Notebook: a nanobody against a Mut7-C RNAse domain-containing protein

The target is the Mut7-C RNAse domain-containing protein from Flavisolibacter ginsenosidimutans.

Target sequence: MKKRKSYLKVTRKQRKNERPEIKNFAETIGVKSDNKFIADVHLGKLAKGLRMAGFDVFYQTDCTNNELKTIAVQQNRVLLSRNAAFAKEAVIKTFILQSEDWFVQLQQVVEKFELRERFEPFTRCLACNGVLQSVSKEEIEPQLEENTRNYYNEFWQCCNCKRIYWKGSHYERMKKLISELKRSTEEK

Starting nanobody, numbered sequentially like the target: QVQLVESGGGLVQAGGSLRLSCAASGSTSGIYRIGWYRQAPGKQRDFLAVIVSGGATSYADSVKGRFTISRDNAKNTAYLQMNSLKVEDTAVYYCAADGWRNPDYDYWGQGTQVTVSS

The two are predicted to dock like this:
Amino acid sequence: MKKRKSYLKVTRKQRKNERPEIKNFAETIGVKSDNKFIADVHLGKLAKGLRMAGFDVFYQTDCTNNELKTIAVQQNRVLLSRNAAFAKEAVIKTFILQSEDWFVQLQQVVEKFELRERFEPFTRCLACNGVLQSVSKEEIEPQLEENTRNYYNEFWQCCNCKRIYWKGSHYERMKKLISELKRSTEEK
Amino acid sequence: QVQLVESGGGLVQAGGSLRLSCAASGSTSGIYRIGWYRQAPGKQRDFLAVIVSGGATSYADSVKGRFTISRDNAKNTAYLQMNSLKVEDTAVYYCAADGWRNPDYDYWGQGTQVTVSS
Repeated sequence: MKKRKSYLKVTRKQRKNERPEIKNFAETIGVKSDNKFIADVHLGKLAKGLRMAGFDVFYQTDCTNNELKTIAVQQNRVLLSRNAAFAKEAVIKTFILQSEDWFVQLQQVVEKFELRERFEPFTRCLACNGVLQSVSKEEIEPQLEENTRNYYNEFWQCCNCKRIYWKGSHYERMKKLISELKRSTEEK
Repeated sequence: QVQLVESGGGLVQAGGSLRLSCAASGSTSGIYRIGWYRQAPGKQRDFLAVIVSGGATSYADSVKGRFTISRDNAKNTAYLQMNSLKVEDTAVYYCAADGWRNPDYDYWGQGTQVTVSS
């Protein structure tokens, strides 16, 4: 029997605006914002890796450079890119990556922004950046393929695109990724 | 740490003007960017304008030509001049500051109410 992927296909969702949650403002006065990112169109694997680690990363394959800059400023996101021209824009927070290897890039971001103690795996949708929430098997059972329904009992669903996640082979890869990030960014 | 205090809000008739101030105090030497945002009841917080220490600015399309951001680095204060105000400009206005090269990345003020009456 073929091994199932950790999520079902998502239909027709192409673009998501990530909006910061705004809590009761009295509770947020003087509180630092979390680091949020936007990834250049060439950094899809990096964006997915950061989402696996639980971080808010805007990413779409069809953004223009002007759209990336606008979103970065308006949503107060750090723009991740290998294109040094972005760093010339003084109003944009930019981190220029020095490697073509997505895992090295991820290590650089984790180190630069001190993210090691902030990993929250299995909380962000890898496809659309939406928030994941636990769902009962009963609520989503009609949407599951037979093998997934029969073999797995714990599920999560994206609040935005409704993609379903479970603890399959992709989950195990995510756990290995997080373990490697914690080891590789530590100093004795 | 940095504290931001907004002032200059209030009630104004449509077509009028207001000048908001954002005074920064505390460990302000690391502040690089200062921006203005607003939030109307039941809506998401909207970006309005940002200015960096070197004077470069950026504006949301919805306020270009009506709003002007400026800053006085010696006073650690940013200003938002709002002209030709409309009823839809009614919101709580917030300033925010960010230290690009320091560990303190984001700070927010408490907000000041702007109400535009017709």

All structures and binding effects below are computed from modelled interfaces; none is measured at the bench.

1. The first substitution set is R101L/Y105G/D106Q, all in CDR3 of the binder. R101 has no steady contact with the target, and Y105 only grazes the target's K32. D106 hydrogen-bonds S33 and N76 and forms a salt bridge with K93. The triple variant is predicted to bind far less strongly, so the start remains the current lead. The model finds no dependable placement for it, so there are no new contacts to read, and the three effects cannot be separated.

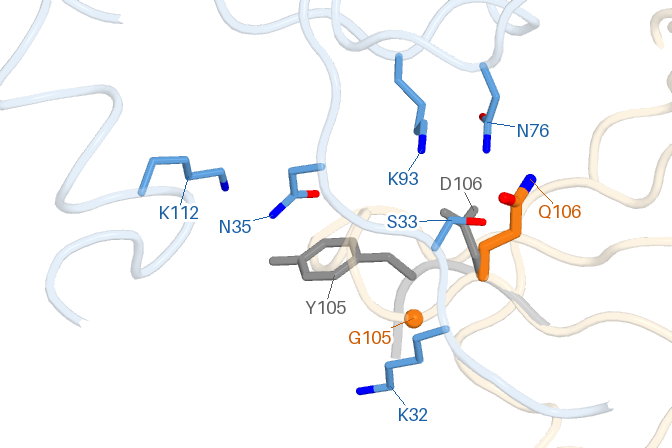
Y105G and D106Q laid onto the earlier design's pose, with the old side chains gray, the new ones orange and the target's residues, including K32, S33, N76 and K93, blue. Here and below, any dashes link polar atoms that lie close in one sampled model; the description keeps to bonds found in a majority of the models.

2. Next is R33L, in CDR1. R33 hydrogen-bonds the target's N76 and the backbone of V91, and lies along K93 despite the like charge. R33L is expected to weaken binding severely; the current lead stays. No trustworthy pose emerges. A likely reason is that leucine cannot replace arginine's hydrogen bonds.

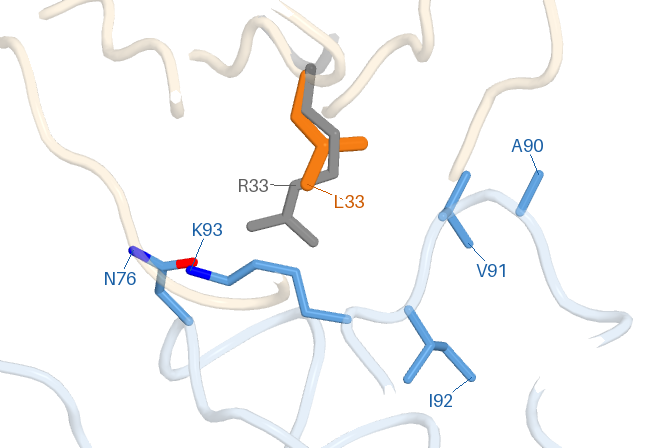
R33L laid onto the earlier design's pose, near the target's N76, A90, V91, I92 and K93.

3. This step combines N102G/Y105G/D106Q in CDR3. In the lead, N102 has no steady contact, Y105 brushes the target's K32, and D106 bonds S33 and N76 and pairs with K93. With the three substitutions, the binder is expected to bind more tightly, and all three carry forward. G102 now makes a backbone hydrogen bond to N35, while G105 and Q106 each pair backbone to backbone with S33. The Q106 side chain keeps a hydrogen bond to N76, but D98 loses its salt bridge with K93. The new backbone bonds may outweigh the lost charge pairing, though no single substitution can take the credit.

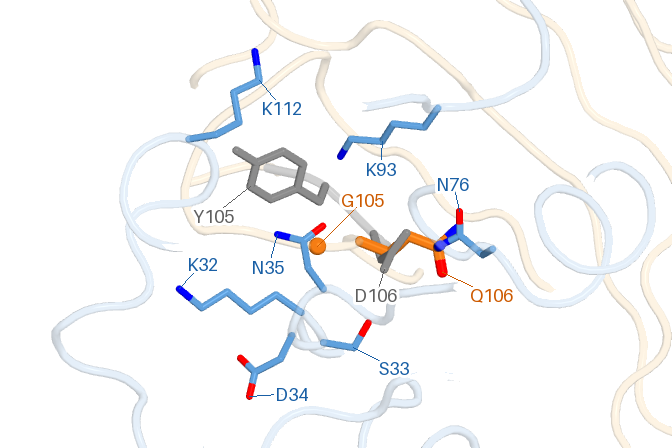
Y105G and D106Q beside the target's K32, S33, D34, N35, N76 and K93.

4. P103V changes another CDR3 residue. P103 makes a backbone hydrogen bond to the target's N35 and rests against E114. Predicted binding change for P103V: none to speak of, so P103 stays in the lead. V103 still touches E114, but its backbone bond moves to K32, and D104 of the binder loses a salt bridge with K32. The contacts suggest a roughly even trade.

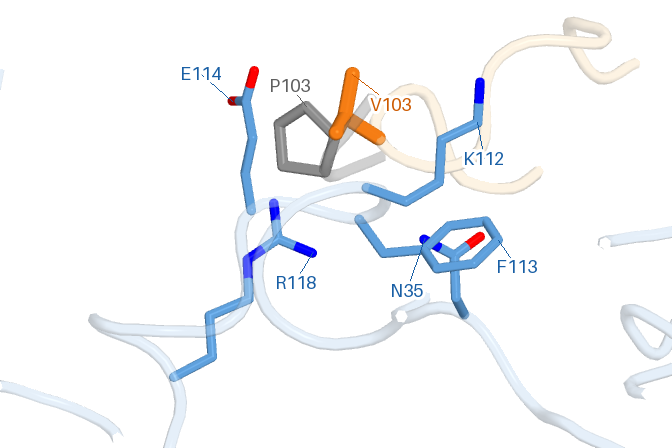
P103V beside the target's N35, K112, F113, E114 and R118.

5. V50L is in CDR2, where V50 lightly touches the target's V73 and V91. The variant's predicted affinity sinks far below the running best, and V50 is kept. The model gives no reliable pose. Both side chains are nonpolar, so leucine's extra size is the likelier problem.

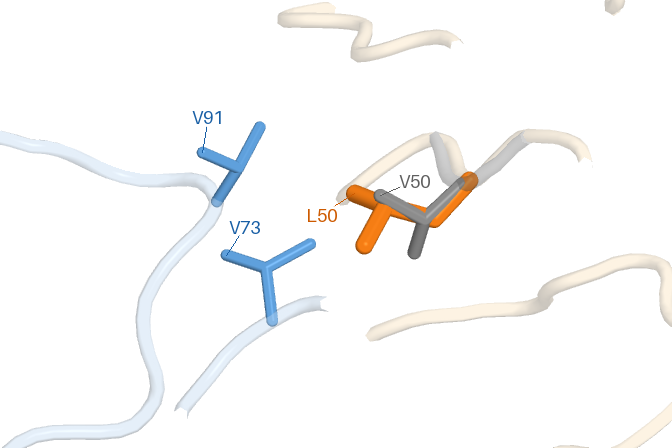
V50L laid onto the earlier design's pose, near the target's V73 and V91.

6. Y107L falls near the end of CDR3, where Y107 lies against the target's K32. The Y107L variant is predicted to bind more strongly and becomes the current lead. The pose shifts, and L107 now meets I29 and V31. Elsewhere, V2 reaches I29, V50 reaches V73 and D98 regains its salt bridge with K93; R45 loses F25, P103 its backbone bond to N35, and D104 its contact with K32. A nonpolar side chain plausibly suits I29 and V31 better than tyrosine does.

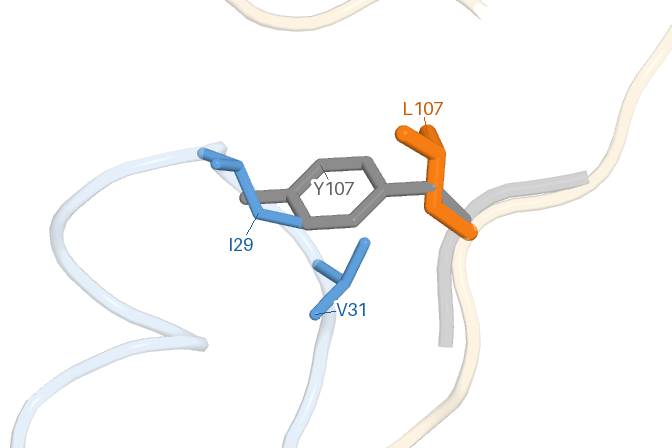
Y107L with the old binder laid onto the new pose, beside the target's I29 and V31.

7. G102D puts an acid where G102 lightly touches the target's N76, V78, K93 and F113. G102D is expected to weaken binding, so G102 stays. D102 gains only a backbone hydrogen bond to K93. I31 of the binder reaches F25, but V50 loses V73 and V91, and P103 loses its backbone pairing with D34. The added bulk may disturb these neighbors.

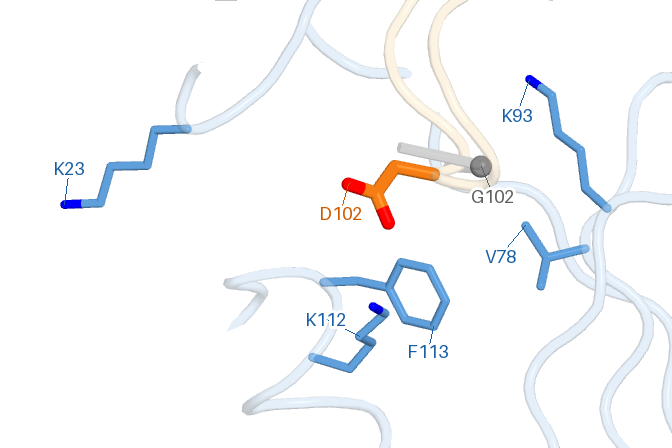
G102D beside the target's K23, V78, K93, K112 and F113.

8. L107A trims the side chain that touches the target's I29 and V31. With L107A, the binder is expected to bind far less tightly, and L107 is retained. A107 makes no steady contact and the pose shifts: V2 loses I29, V50 loses V73, and R33 moves away from K93. Alanine is probably too small to fill this nonpolar spot.

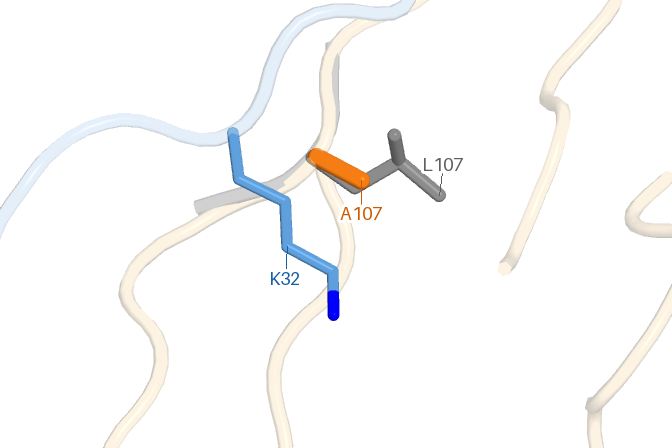
L107A with the old binder laid onto the new pose, near the target's K32.

9. W100Y exchanges one CDR3 aromatic for another. W100 rests on the target's I22. Predicted binding change for W100Y: essentially none, and the lead keeps W100. Y100 has no steady contact, which suggests that the touch on I22 contributes little.

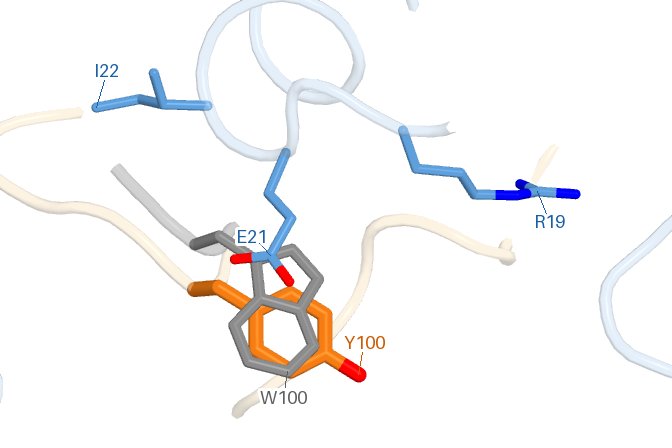
W100Y beside the target's R19, E21 and I22.

10. D104T alters a CDR3 residue whose side chain hydrogen-bonds the target's S33 and the backbone of A26, and whose own backbone bonds N76. The variant's predicted affinity stays about level with the running best, and D104 remains. T104 bonds S33 and D34 through its backbone, and I31 gains F25. In exchange, V50 loses V73 and P103 loses its backbone pairs with D34 and N35. Gains and losses may simply balance.

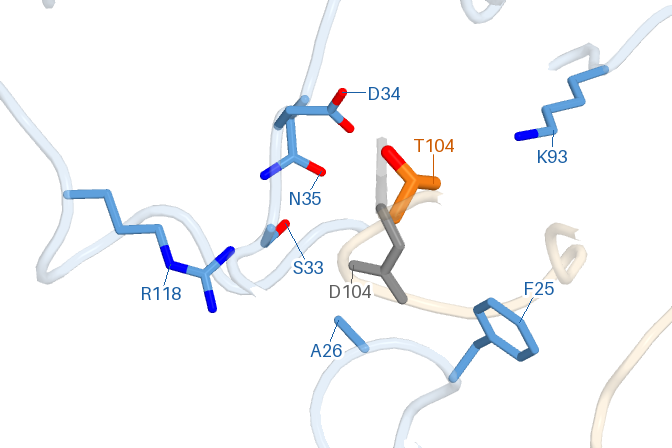
D104T beside the target's F25, A26, S33, D34, N35, K93 and R118.

11. P103G returns to a position where the proline pairs backbone to backbone with the target's D34 and N35 and also touches N35 and F113. The P103G variant is predicted to bind more strongly, and G103 enters the lead. Both backbone pairs survive and I31 reaches F25, although L107 loses V31. Glycine's small size may ease the fit, but the contacts do not fully explain the gain.

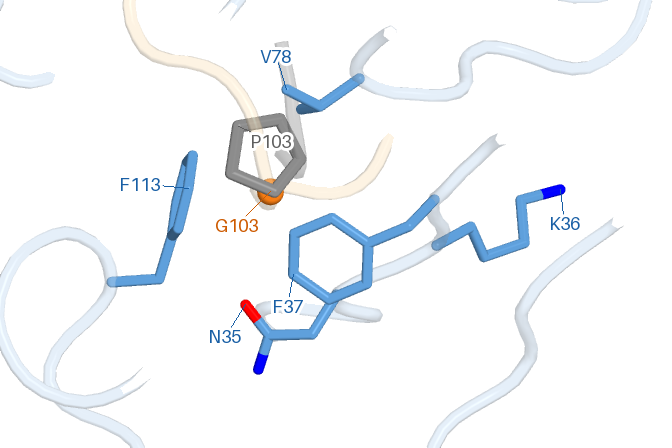
P103G beside the target's N35, K36, F37, V78 and F113.

12. R101L is now tried alone. R101 lightly touches the target's N24, K93, F113 and E114. R101L is expected to weaken binding, so the arginine stays. L101 makes light contact with I22, K23, K112 and F113, while V50 loses V73 and D104 loses A26 and its backbone bond to N76. Giving up a positive charge near E114 is a plausible cost.

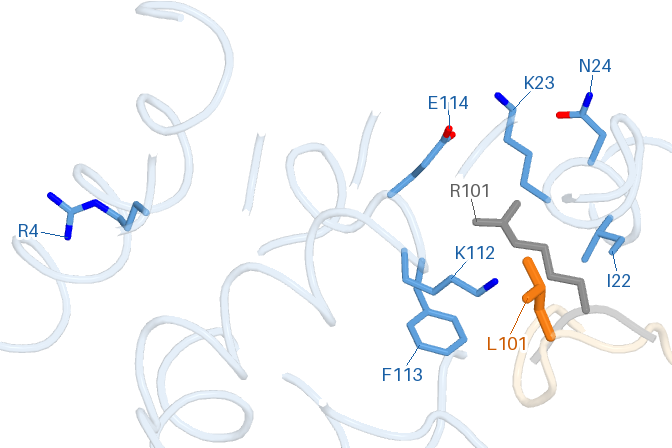
R101L beside the target's I22, K23, N24, K112, F113 and E114.

13. W100Y/L107V joins two CDR3 substitutions. W100 lies on the target's I22 and L107 on I29. With both, the binder is expected to bind more tightly; Y100 and V107 enter the lead. Y100 lightly touches E27 and K93, while V107 meets both I29 and V31. I31 loses F25 and D104 loses A26. Valine may fit the I29/V31 patch well, but its share is unproven, even though W100Y alone looked neutral in an earlier lead.

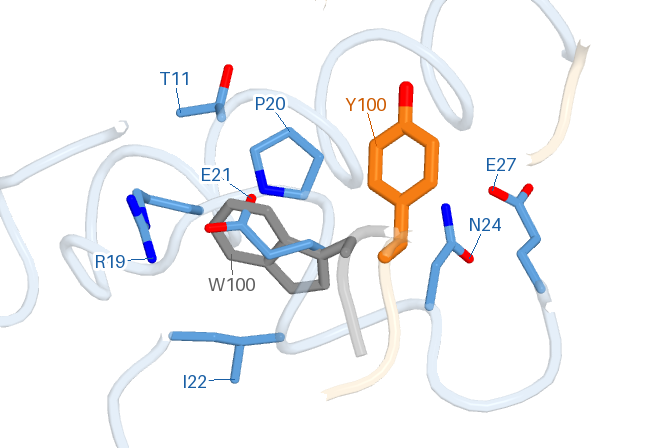
W100Y beside the target's R19, P20, E21, I22, N24 and E27.

14. S58N/D104I pairs a CDR2 substitution with one in CDR3. S58 sits against the target's V91; D104 hydrogen-bonds S33 and, through its backbone, N76. Predicted binding change for S58N/D104I: a large decrease, so the lead is unchanged. N58 reaches V73 and hydrogen-bonds Q74, but I104 has no steady contact. The pose shifts: R33 trades the backbone of V91 for that of V73, D98 bonds N76, V2 loses I29 and V50 loses V73. Isoleucine's side chain, unlike that of aspartate or threonine, is nonpolar, a possible cause, though the two effects are not separated.

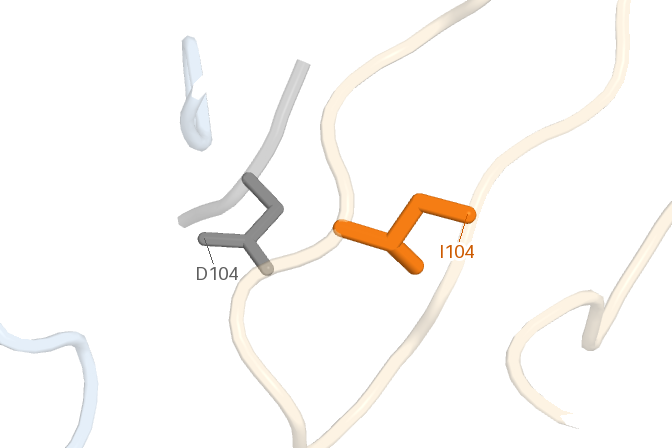
D104I with the old binder laid onto the new pose; no target residue is close enough to be drawn.

15. R101L is repeated on the newer lead, where R101 forms a salt bridge with the target's E114. The variant's predicted affinity sinks below the running best, and R101 stays. L101 only grazes K93 and K112. In the shifted pose I31 gains F25 and D104 pairs with the backbone of A26, R33 swaps the backbone of V91 for that of V73, and V50 loses V73 and V91. The lost charge pairing with E114 is a likely contributor.

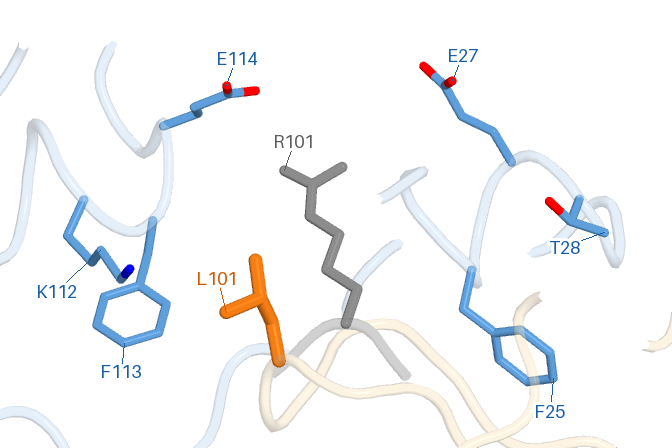
R101L beside the target's F25, E27, T28, K112, F113 and E114.

16. G103P restores the proline at a position where G103 pairs backbone to backbone with the target's D34 and N35. The G103P variant is predicted to bind far less strongly, so G103 is kept. P103 now touches F113 instead. D98 gains contact with K93 and Q106 a hydrogen bond to N76, but V50 loses V73, G99 its backbone bond to K93, and D104 its bond to S33. Proline's stiffness may be poorly tolerated in this version of the loop.

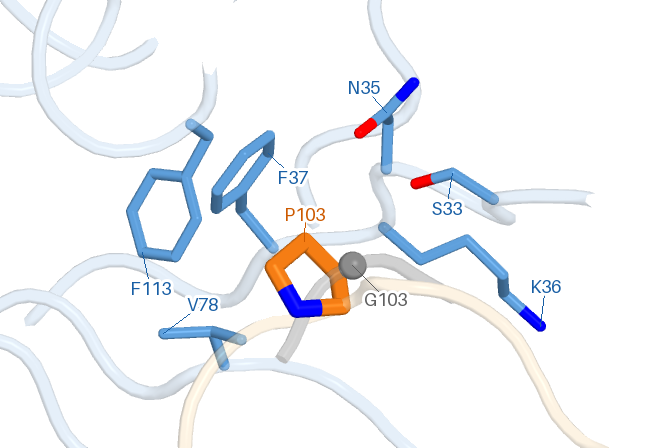
G103P beside the target's S33, N35, K36, F37, V78 and F113.

17. R101L/G103P combines two substitutions already seen singly. R101 holds the salt bridge with the target's E114, and G103 holds the backbone pairs with D34 and N35. Together they are expected to leave binding about as is, and the lead does not change. L101 now lies against V78, K93, T94, F95 and F113; P103 touches E114 and makes backbone bonds to N35 and R118. The shifted pose brings Q39 and R45 to F25 and Y100 to K93, but V2 loses I29 and V50 loses V73 and V91. L101's wider nonpolar contact may offset the lost salt bridge.

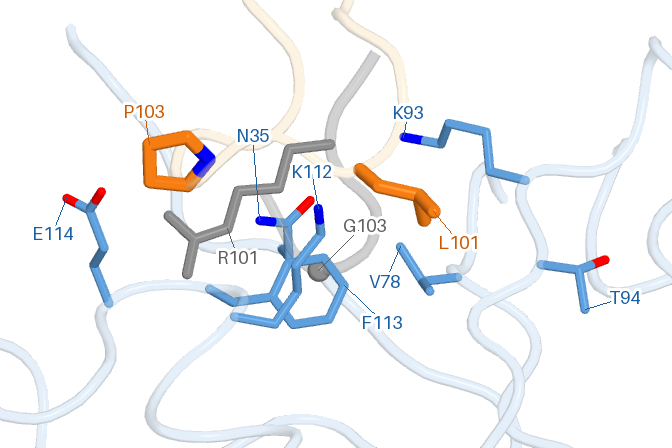
R101L and G103P with the old binder laid onto the new pose, beside the target's N35, V78, K93, T94, F113 and E114.

The overall best is the lead from step 13. It carries W100Y, N102G, P103G, Y105G, D106Q and Y107V relative to the start, and is predicted to bind far more strongly.

Final sequence: QVQLVESGGGLVQAGGSLRLSCAASGSTSGIYRIGWYRQAPGKQRDFLAVIVSGGATSYADSVKGRFTISRDNAKNTAYLQMNSLKVEDTAVYYCAADGYRGGDGQVWGQGTQVTVSS

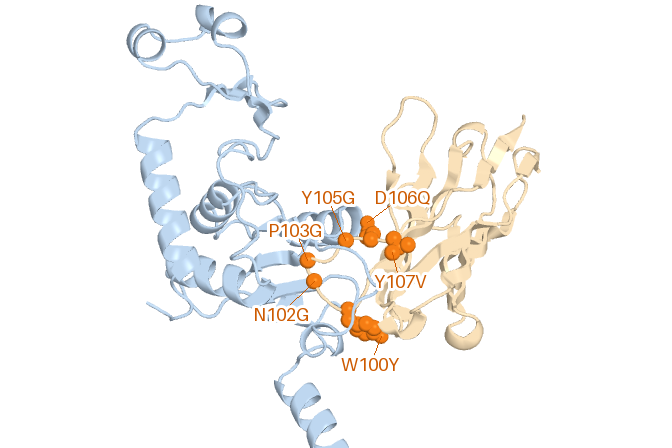
The whole final complex, with the target pale blue, the binder pale orange and the side chains that differ from the start as orange spheres.

What this target wants from a binder, as far as the predictions go, is a CDR3 with small residues along the target's 29-35 loop, supported by contacts from CDR1 and CDR2.

At binder position 107, they favor a mid-sized nonpolar side chain against I29 and V31: leucine improves on tyrosine, alanine is much too small, and valine does well, though only tested alongside W100Y. Position 103 works largely through its backbone, with D34 and N35. Glycine is favored there, valine merely matches proline, and proline costs a lot when restored alone, yet not when paired with R101L.

Position 101 favors arginine, which can pair with E114; leucine alone is predicted to hurt in two successive leads. Position 33 favors arginine for its hydrogen bonds to N76 and the backbone of V91. Position 50 favors valine beside V73 and V91, and the larger leucine is best avoided.

Position 102 favors glycine over aspartate. The benefit of G102, G105 and Q106 is known only for the three together. At 104, threonine looks as good as aspartate, while isoleucine is doubtful, having been modelled only alongside S58N, with a poor result. Position 100 seems to accept either tryptophan or tyrosine.

D98 faces K93 with the opposite charge, and Y32 and V52 contact A90; none of these was varied, so their importance remains a guess.